# Designing a minibinder against a DUF4440 domain

The target is a DUF4440 domain-containing protein from *Oesophagostomum dentatum*.

Target sequence: MSPSEEAKTVIKPLFDDYTKHMKDHELDKAAEHLDPNFVAVRVGKKAIFGREQLKKEFEESIEEYGKATSSEVTEEEYVMVGDFAVVKGHFEATSEKKGVVKGKFTQIWRKHGDTYLLLHDEVDLA

Starting binder sequence: SKFKKFLKKAYKKVKKETKNVSPKVRKKILKIAKRVKKEALKNINNIFDAQFEALEDLGVTDDERSIINGYVARMLKDIIVFKAKQ

Modelled complex:
């Protein structure tokens, strides 16, 4: 199994579960995926630090964009680097207040025992 | 090495991008970035822990944290992404 195939096999279930909980507004469950040192970055705008700030960031996003009525991730790339796994891709979401929103993301997951936790979630809007 | 040369460029990028940040906050950013650069040469698996330890050592306040994380976290991401392409 190639390093890219290994990375996808390990991370995609975690990525999908995290994304599902975020879509369903189950923020306590989503936060279980986060590394204690988690950082979310909105390129050119802001960064937040810590798992406790996830709820604040999500609420600010809902205030600005409204709820997402649909979303899709495409062109995912998975790569292992030491104890890290990198996930990159494109996303498109339909938002209540701003219509179609597109961008690119970069996530870094870090190994913790037999699983991985999300350390870095970076979004660059088109 | 190519990696060492990349790390020097990554540090210089942070230095350039922070020119308009207040001197007090910029000093903290550059100290953290320097520790991350050094740790990346020693053991890339520790670079996020090195960042966290530096944030604590420098007494980074809640008001400063968003600004500092915006620059340093992206440097860490760039380092990992560079290694992913090698």
């Amino acid at each position: 199994m190639s390093p890219s195939e290994e990375a996808k096999t390990v991370i995609k279930p975690l990525f999908d579960d995290y994304t599902k909980h975020m879509k369903d507004h189950e923020l306590d469950k989503a936060a279980e995926h986060l590394d204690p040192n988690f950082v979310a970055v909105r390129v050119g705008k802001k960064a937040i630090f810590g798992r406790e700030q996830l709820k604040k960031e999500f609420e600010e996003s809902i205030e600005e964009y409204g709820k997402a009525t649909s979303s899709e991730v495409t062109e995912e790339e998975y790569v292992m680097v030491g104890d890290f796994a990198v996930v990159k891709g494109h996303f498109e979401a339909t938002s209540e207040k701003k219509g179609v929103v597109k961008g690119k993301f970069t996530q870094i997951w870090r190994k913790h025992g037999d699983t991985y936790l999300l350390l870095h979630d970076e979004v660059d809007l088109a | 090495s190519k990696f060492k040369k990349f790390l020097k460029k990554a540090y210089k990028k942070v230095k350039k991008e922070t020119k308009n940040v207040s001197p007090k906050v910029r000093k903290k950013i550059l100290k953290i970035a320097k520790r991350v650069k050094k740790e990346a040469l020693k053991n890339i698996n520790n670079i996020f822990d090195a960042q966290f330890e530096a944030l604590e050592d420098l007494g980074v306040t809640d008001d400063e944290r968003s600004i500092i994380n915006g620059y340093v976290a992206r440097m860490l991401k760039d380092i990992i992404v560079f290694k992913a392409k090698q």

The structures here are computed rather than measured, so read every effect on binding as a prediction.

## 1. G70L

With G70L in the binder's fourth helix, the design is predicted to bind more tightly. Glycine only grazes the target's A47, whereas leucine rests against both K46 and A47, although binder N69 loses touch with target F49. The new side chain probably covers surface that glycine leaves bare, and it may also steady the helix. This variant becomes the template.

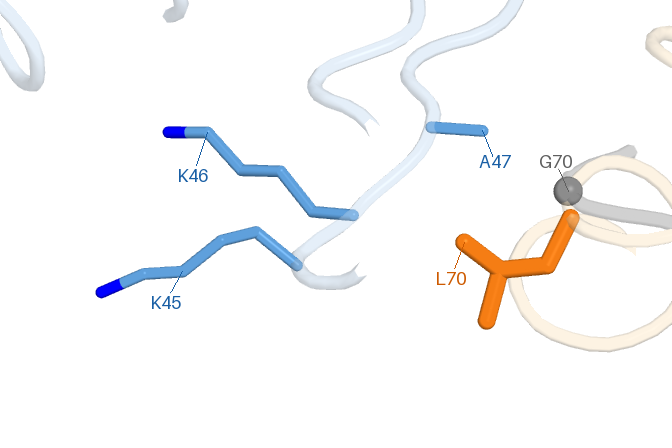
G70L beside target K45, K46 and A47, with the old side chain in gray, the new one in orange and target residues in blue. Only one of the repeated predictions is pictured each time, with dashes for its possible hydrogen bonds; only those that persist from model to model count as bonds in the text.

## 2. F52N

F52N, in the third helix, leaves predicted binding essentially unchanged. The phenylalanine lies against the target's loop residue N37, which the smaller asparagine hardly reaches. The ring seems to contribute little here, and the template keeps F52.

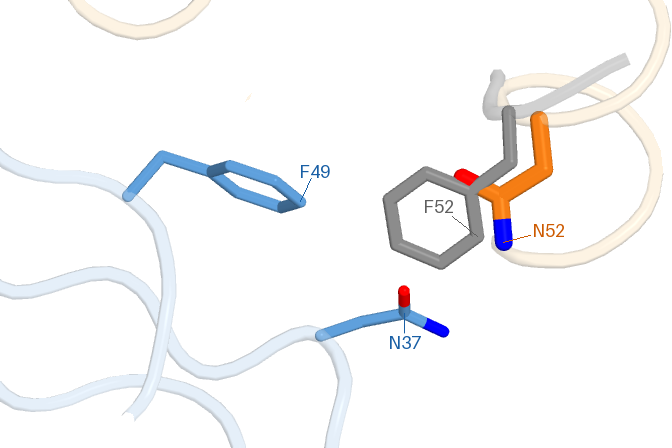
F52N with target N37 and F49.

## 3. I80F

The I80F variant is predicted to bind more weakly. Isoleucine, on the fourth helix, sits against the target's hydrophobic F84 and I108. Phenylalanine keeps both and adds target V81, while binder K77 settles against target E122. These added contacts do not explain the loss, though a rigid ring may fit less comfortably. I80 stays.

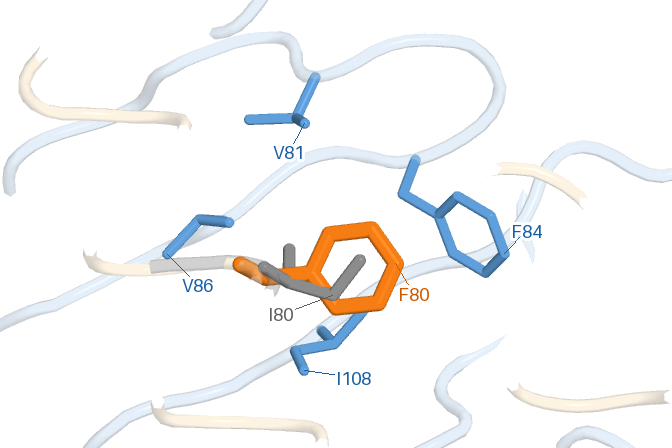
I80F among target V81, F84, V86 and I108.

## 4. K77R

Replacing K77 with arginine is computed to be neutral. The lysine runs along target T106, I108 and H120 and forms a salt bridge with E122. Arginine preserves all this and adds a hydrogen bond to T106, but brings its positive charge near target K88, and binder R74 slips off target V41. Gains and costs may cancel, and lysine is retained.

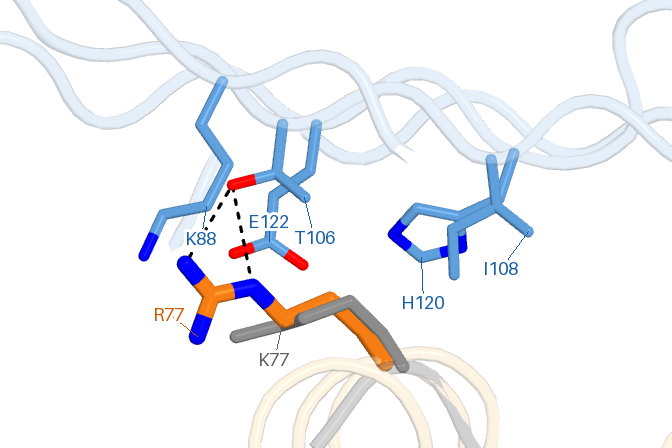
K77R with target K88, T106, I108, H120 and E122.

## 5. A73S

A73S is computed to be favorable. Alanine, on the fourth helix, only skims target V39, V41 and H120. Serine meets V39 more fully and hydrogen-bonds to H120, which suggests that a small polar side chain suits this spot between valines and a histidine. S73 joins L70 in the template.

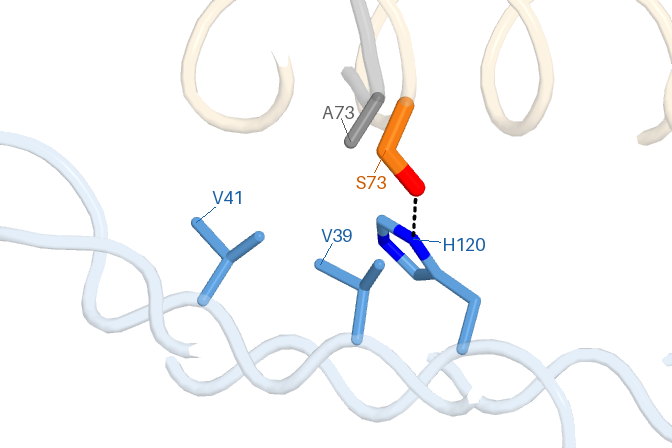
A73S next to target V39, V41 and H120.

## 6. S66D

Predicted binding holds steady with S66D, earlier in the same helix. Serine hydrogen-bonds to the backbone of target A47. Aspartate instead lies against target A47 and I48 and bonds to the backbone of F49. This looks like an even trade along the target's strand, so the template is unchanged.

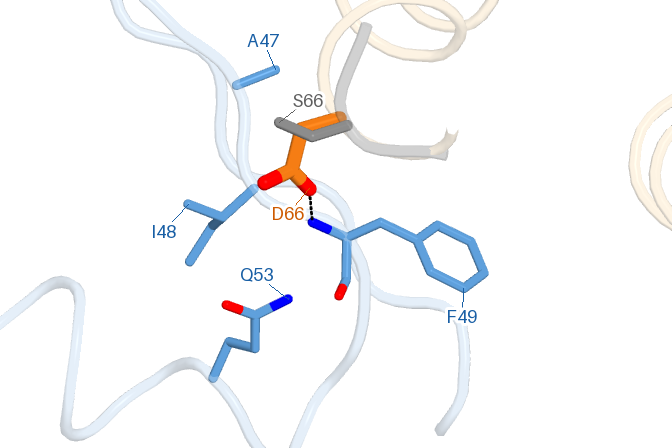
S66D with target A47, I48, F49 and Q53.

## 7. R74D

With R74D, the design is predicted to bind far more weakly. Arginine reaches from the fourth helix across target V41 and V43 to a salt bridge with E122. Aspartate gives up these contacts and puts a negative charge beside that glutamate. The damage spreads: binder N69 leaves target V39, binder L70 leaves target K46, and binder S73 loses its bond to target H120. Charge repulsion is a likely cause, and R74 remains.

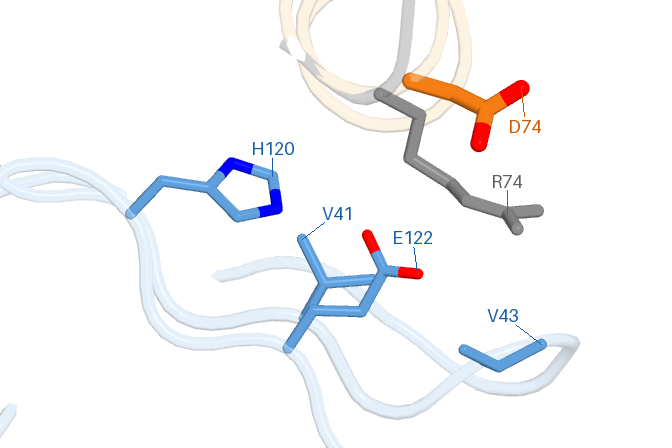
R74D near target V41, V43, H120 and E122.

## 8. L70F

L70F makes no appreciable difference to predicted binding. Like leucine, phenylalanine covers target K46 and A47, and it also extends to V41, while binder K83 picks up target V81. Leucine apparently supplies enough bulk already, and it stays.

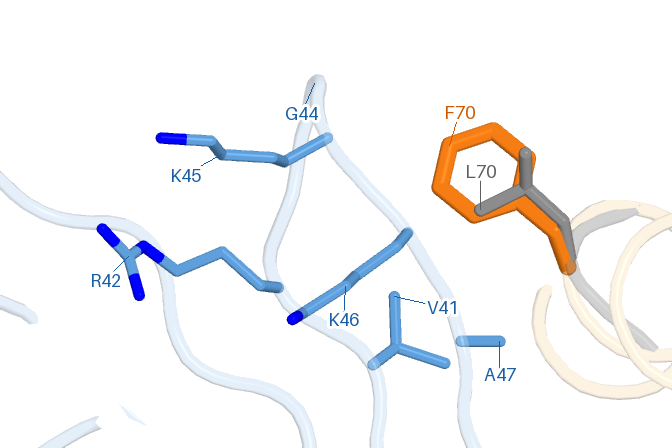
L70F with target V41, R42, K46 and A47.

## 9. S66N

The S66N variant is predicted to bind more tightly. In place of serine's bond to the target A47 backbone, asparagine leans on A47 and hydrogen-bonds to Q53 in a target helix. Binder L70 gives up its own contact with A47. Since the similarly sized aspartate brought no gain, the benefit probably lies in the neutral amide, which can both donate and accept hydrogen bonds. N66 enters the template.

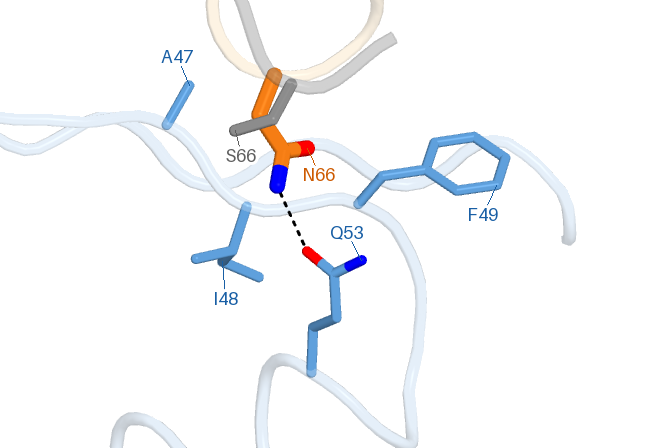
S66N with target A47, I48, F49 and Q53.

## 10. I80F

On the updated template, I80F is computed to be neutral. Both side chains now touch target V81, F84 and I108. Elsewhere, binder K77, K83 and A84 gain contact with target E122, V81 and V86, respectively. The contacts do not settle why the earlier penalty disappears, but the ring offers no advantage in either setting, so isoleucine is kept.

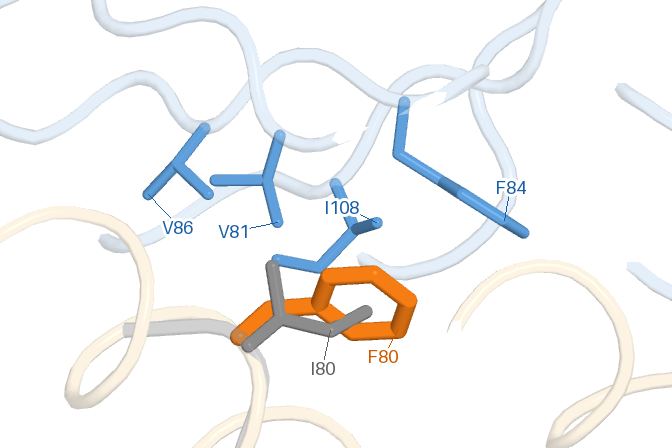
I80F on the updated template, with target V81, F84, V86 and I108.

## 11. R65W

R65W, in the fourth helix, is computed to be unfavorable. Arginine and tryptophan both lie against target F49, so the contacts give no clear explanation. Arginine's flexibility or charge may suit the site better than a bulky ring. The template retains R65.

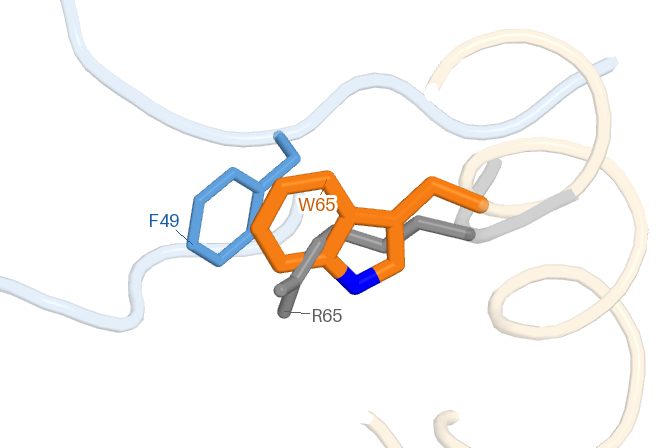
R65W against target F49.

## 12. R74T

The R74T variant is predicted to bind about as tightly as the template. Threonine only brushes target V41, H120 and E122, so arginine's salt bridge and valine packing are gone. Binder S73 also loses its bond to target H120, while binder K77 adds packing with E122. The contrast with R74D suggests that the harm there came from the negative charge more than from losing arginine. R74 is kept.

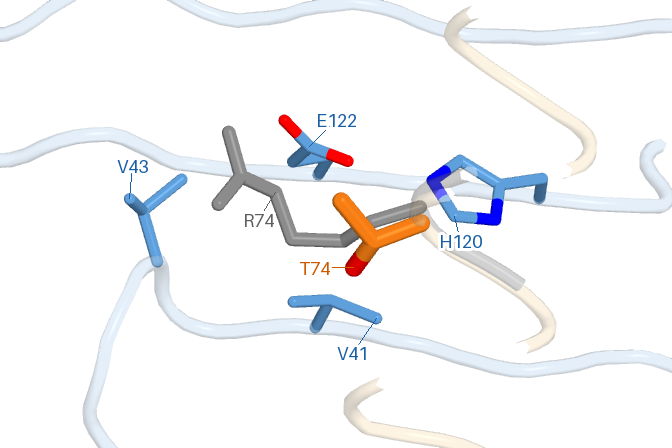
R74T near target V41, V43, H120 and E122.

## 13. N45G

N45G, in the third helix, has little effect on predicted binding. Asparagine touches the target's loop residue D83 and hydrogen-bonds to its backbone, whereas glycine merely grazes target F84. Again binder S73 loses its bond to target H120 and binder K77 nestles against target E122. The loop contact appears dispensable, but with nothing gained, N45 stays.

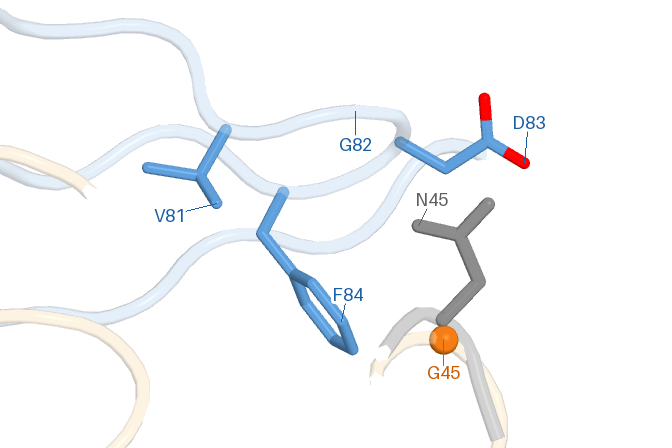
N45G beside target V81, G82, D83 and F84.

## 14. F52T

F52T is computed to be neutral. Threonine swaps the ring's packing against target N37 for a hydrogen bond to the same residue, and the bond from binder S73 to target H120 drops out. As with asparagine, the position seems tolerant of a smaller polar side chain. The replacement is not carried forward.

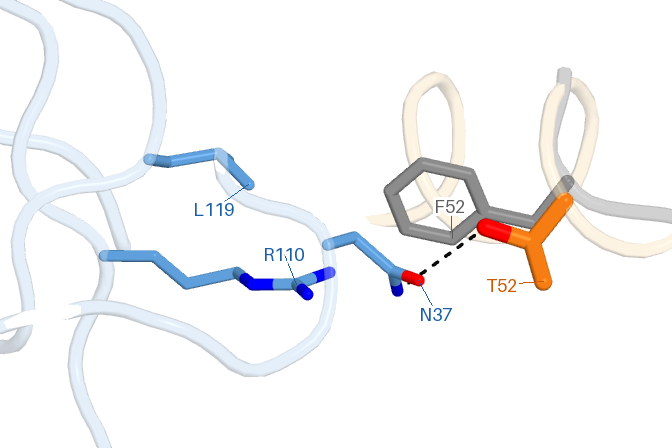
F52T with target N37, R110 and L119.

## 15. L70Q

Predicted binding is much the same with L70Q. In this template leucine contacts target K46, and glutamine reaches both K46 and A47. That a polar residue does as well suggests the site rewards having a side chain of some length, without demanding a hydrophobic one. Leucine remains.

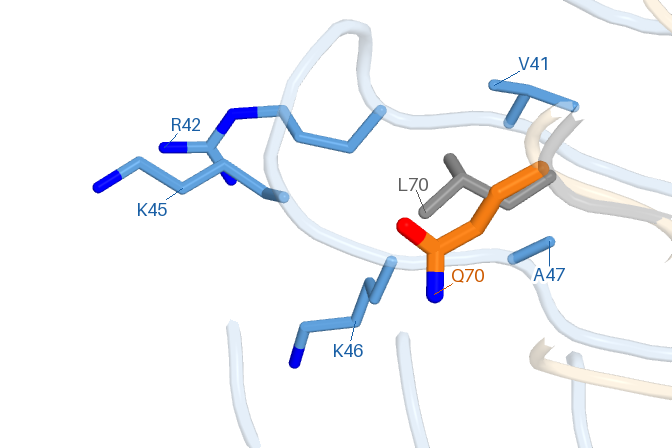
L70Q with target V41, R42, K46 and A47.

## 16. N69L

With N69L in the fourth helix, the design is predicted to bind more tightly. Asparagine touches target V39, while leucine spans V39 and F49, a nonpolar patch that plausibly prefers hydrocarbon to an amide. The third helix engages further too: binder N45 adds a hydrogen bond to target D83, binder F48 reaches target H120, and binder F52 meets target F49. This variant becomes the template.

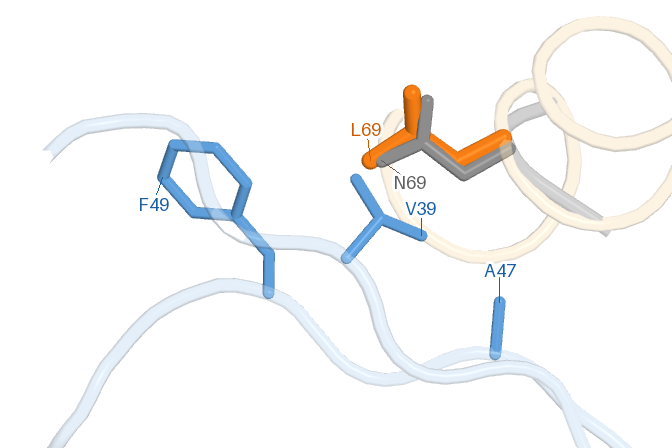
N69L with target V39, A47 and F49.

## 17. V81S

V81S, late in the binder's fourth helix, is computed to be neither favorable nor unfavorable. Valine makes only glancing contact with target V86, K88 and T106, and serine forms a hydrogen bond to K88. Such a bond, likely exposed to water, may be worth little. The binder keeps its valine.

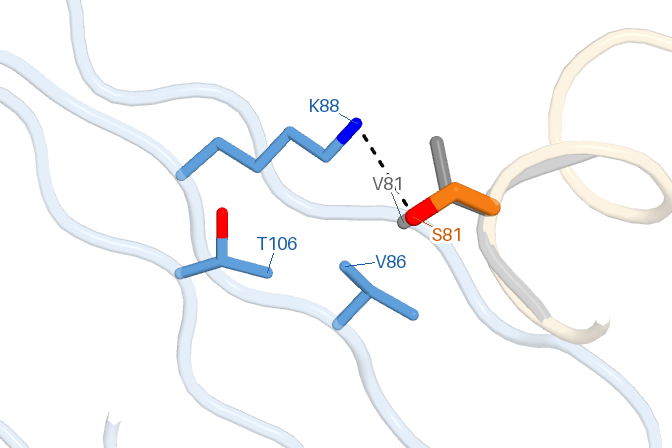
Binder V81S near target V86, K88 and T106.

## 18. L70I

L70I leaves predicted binding where it was. Isoleucine keeps leucine's contact with target K46 and adds A47, while binder F52 reaches target V39. The exact shape of this side chain appears to matter little, and the template stands.

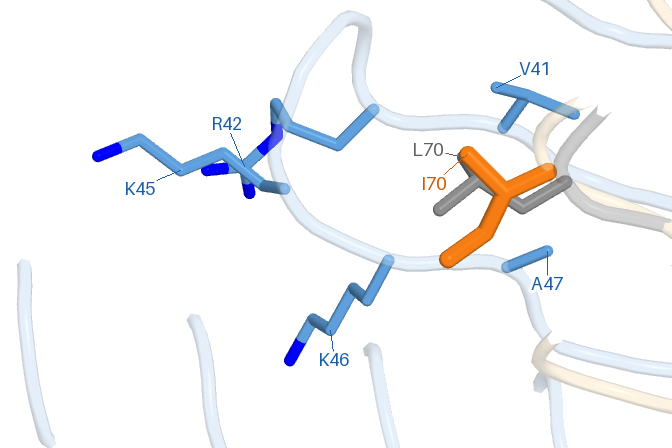
L70I with target V41, R42, K46 and A47.

## The final design

The best design carries S66N, N69L, G70L and A73S, all in the fourth helix. It is predicted to bind far more tightly than the starting binder, and its interface is modeled with confidence.

Final binder sequence: SKFKKFLKKAYKKVKKETKNVSPKVRKKILKIAKRVKKEALKNINNIFDAQFEALEDLGVTDDERNIILLYVSRMLKDIIVFKAKQ

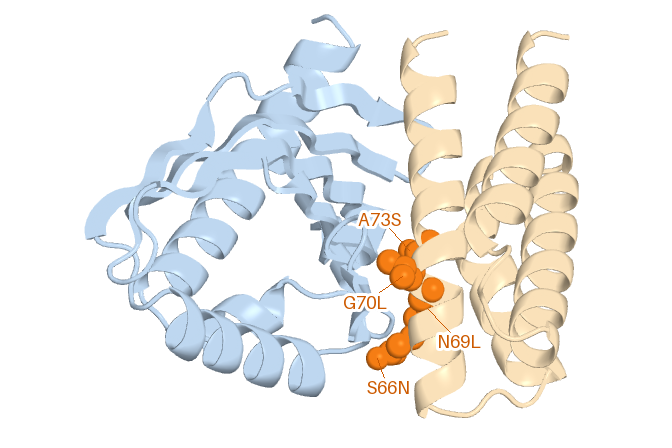
The final complex, with the target in pale blue, the binder in pale orange and the side chains that differ from the start as orange spheres.

## What this target wants

The predictions favor a helix laid across the target's strands, with hydrophobic side chains facing its nonpolar patches. Binder L69 covers target V39 and F49, binder I80 meets target V81, F84 and I108, and binder F48, never varied here, adds packing around target F84 and L119. Binder position 70, beside target K46, does better with leucine than glycine, and phenylalanine, glutamine and isoleucine serve about equally.

Among polar contacts, the models favor asparagine at binder position 66, reaching target A47 and Q53, and serine at 73, beside target H120, although the serine's hydrogen bond comes and goes at little computed cost. Binder K77 and R74 pair with target E122, with arginine tolerated at 77 and threonine at 74. The salt bridge from binder D49 to target R110 is present in both the starting and final designs but is untested. Binder positions 45, 52 and 81 accept the smaller residues tried.

Above all, the predictions argue against a negative charge at binder position 74, next to target E122. They also disfavor tryptophan at 65, and find phenylalanine at 80 neutral at best.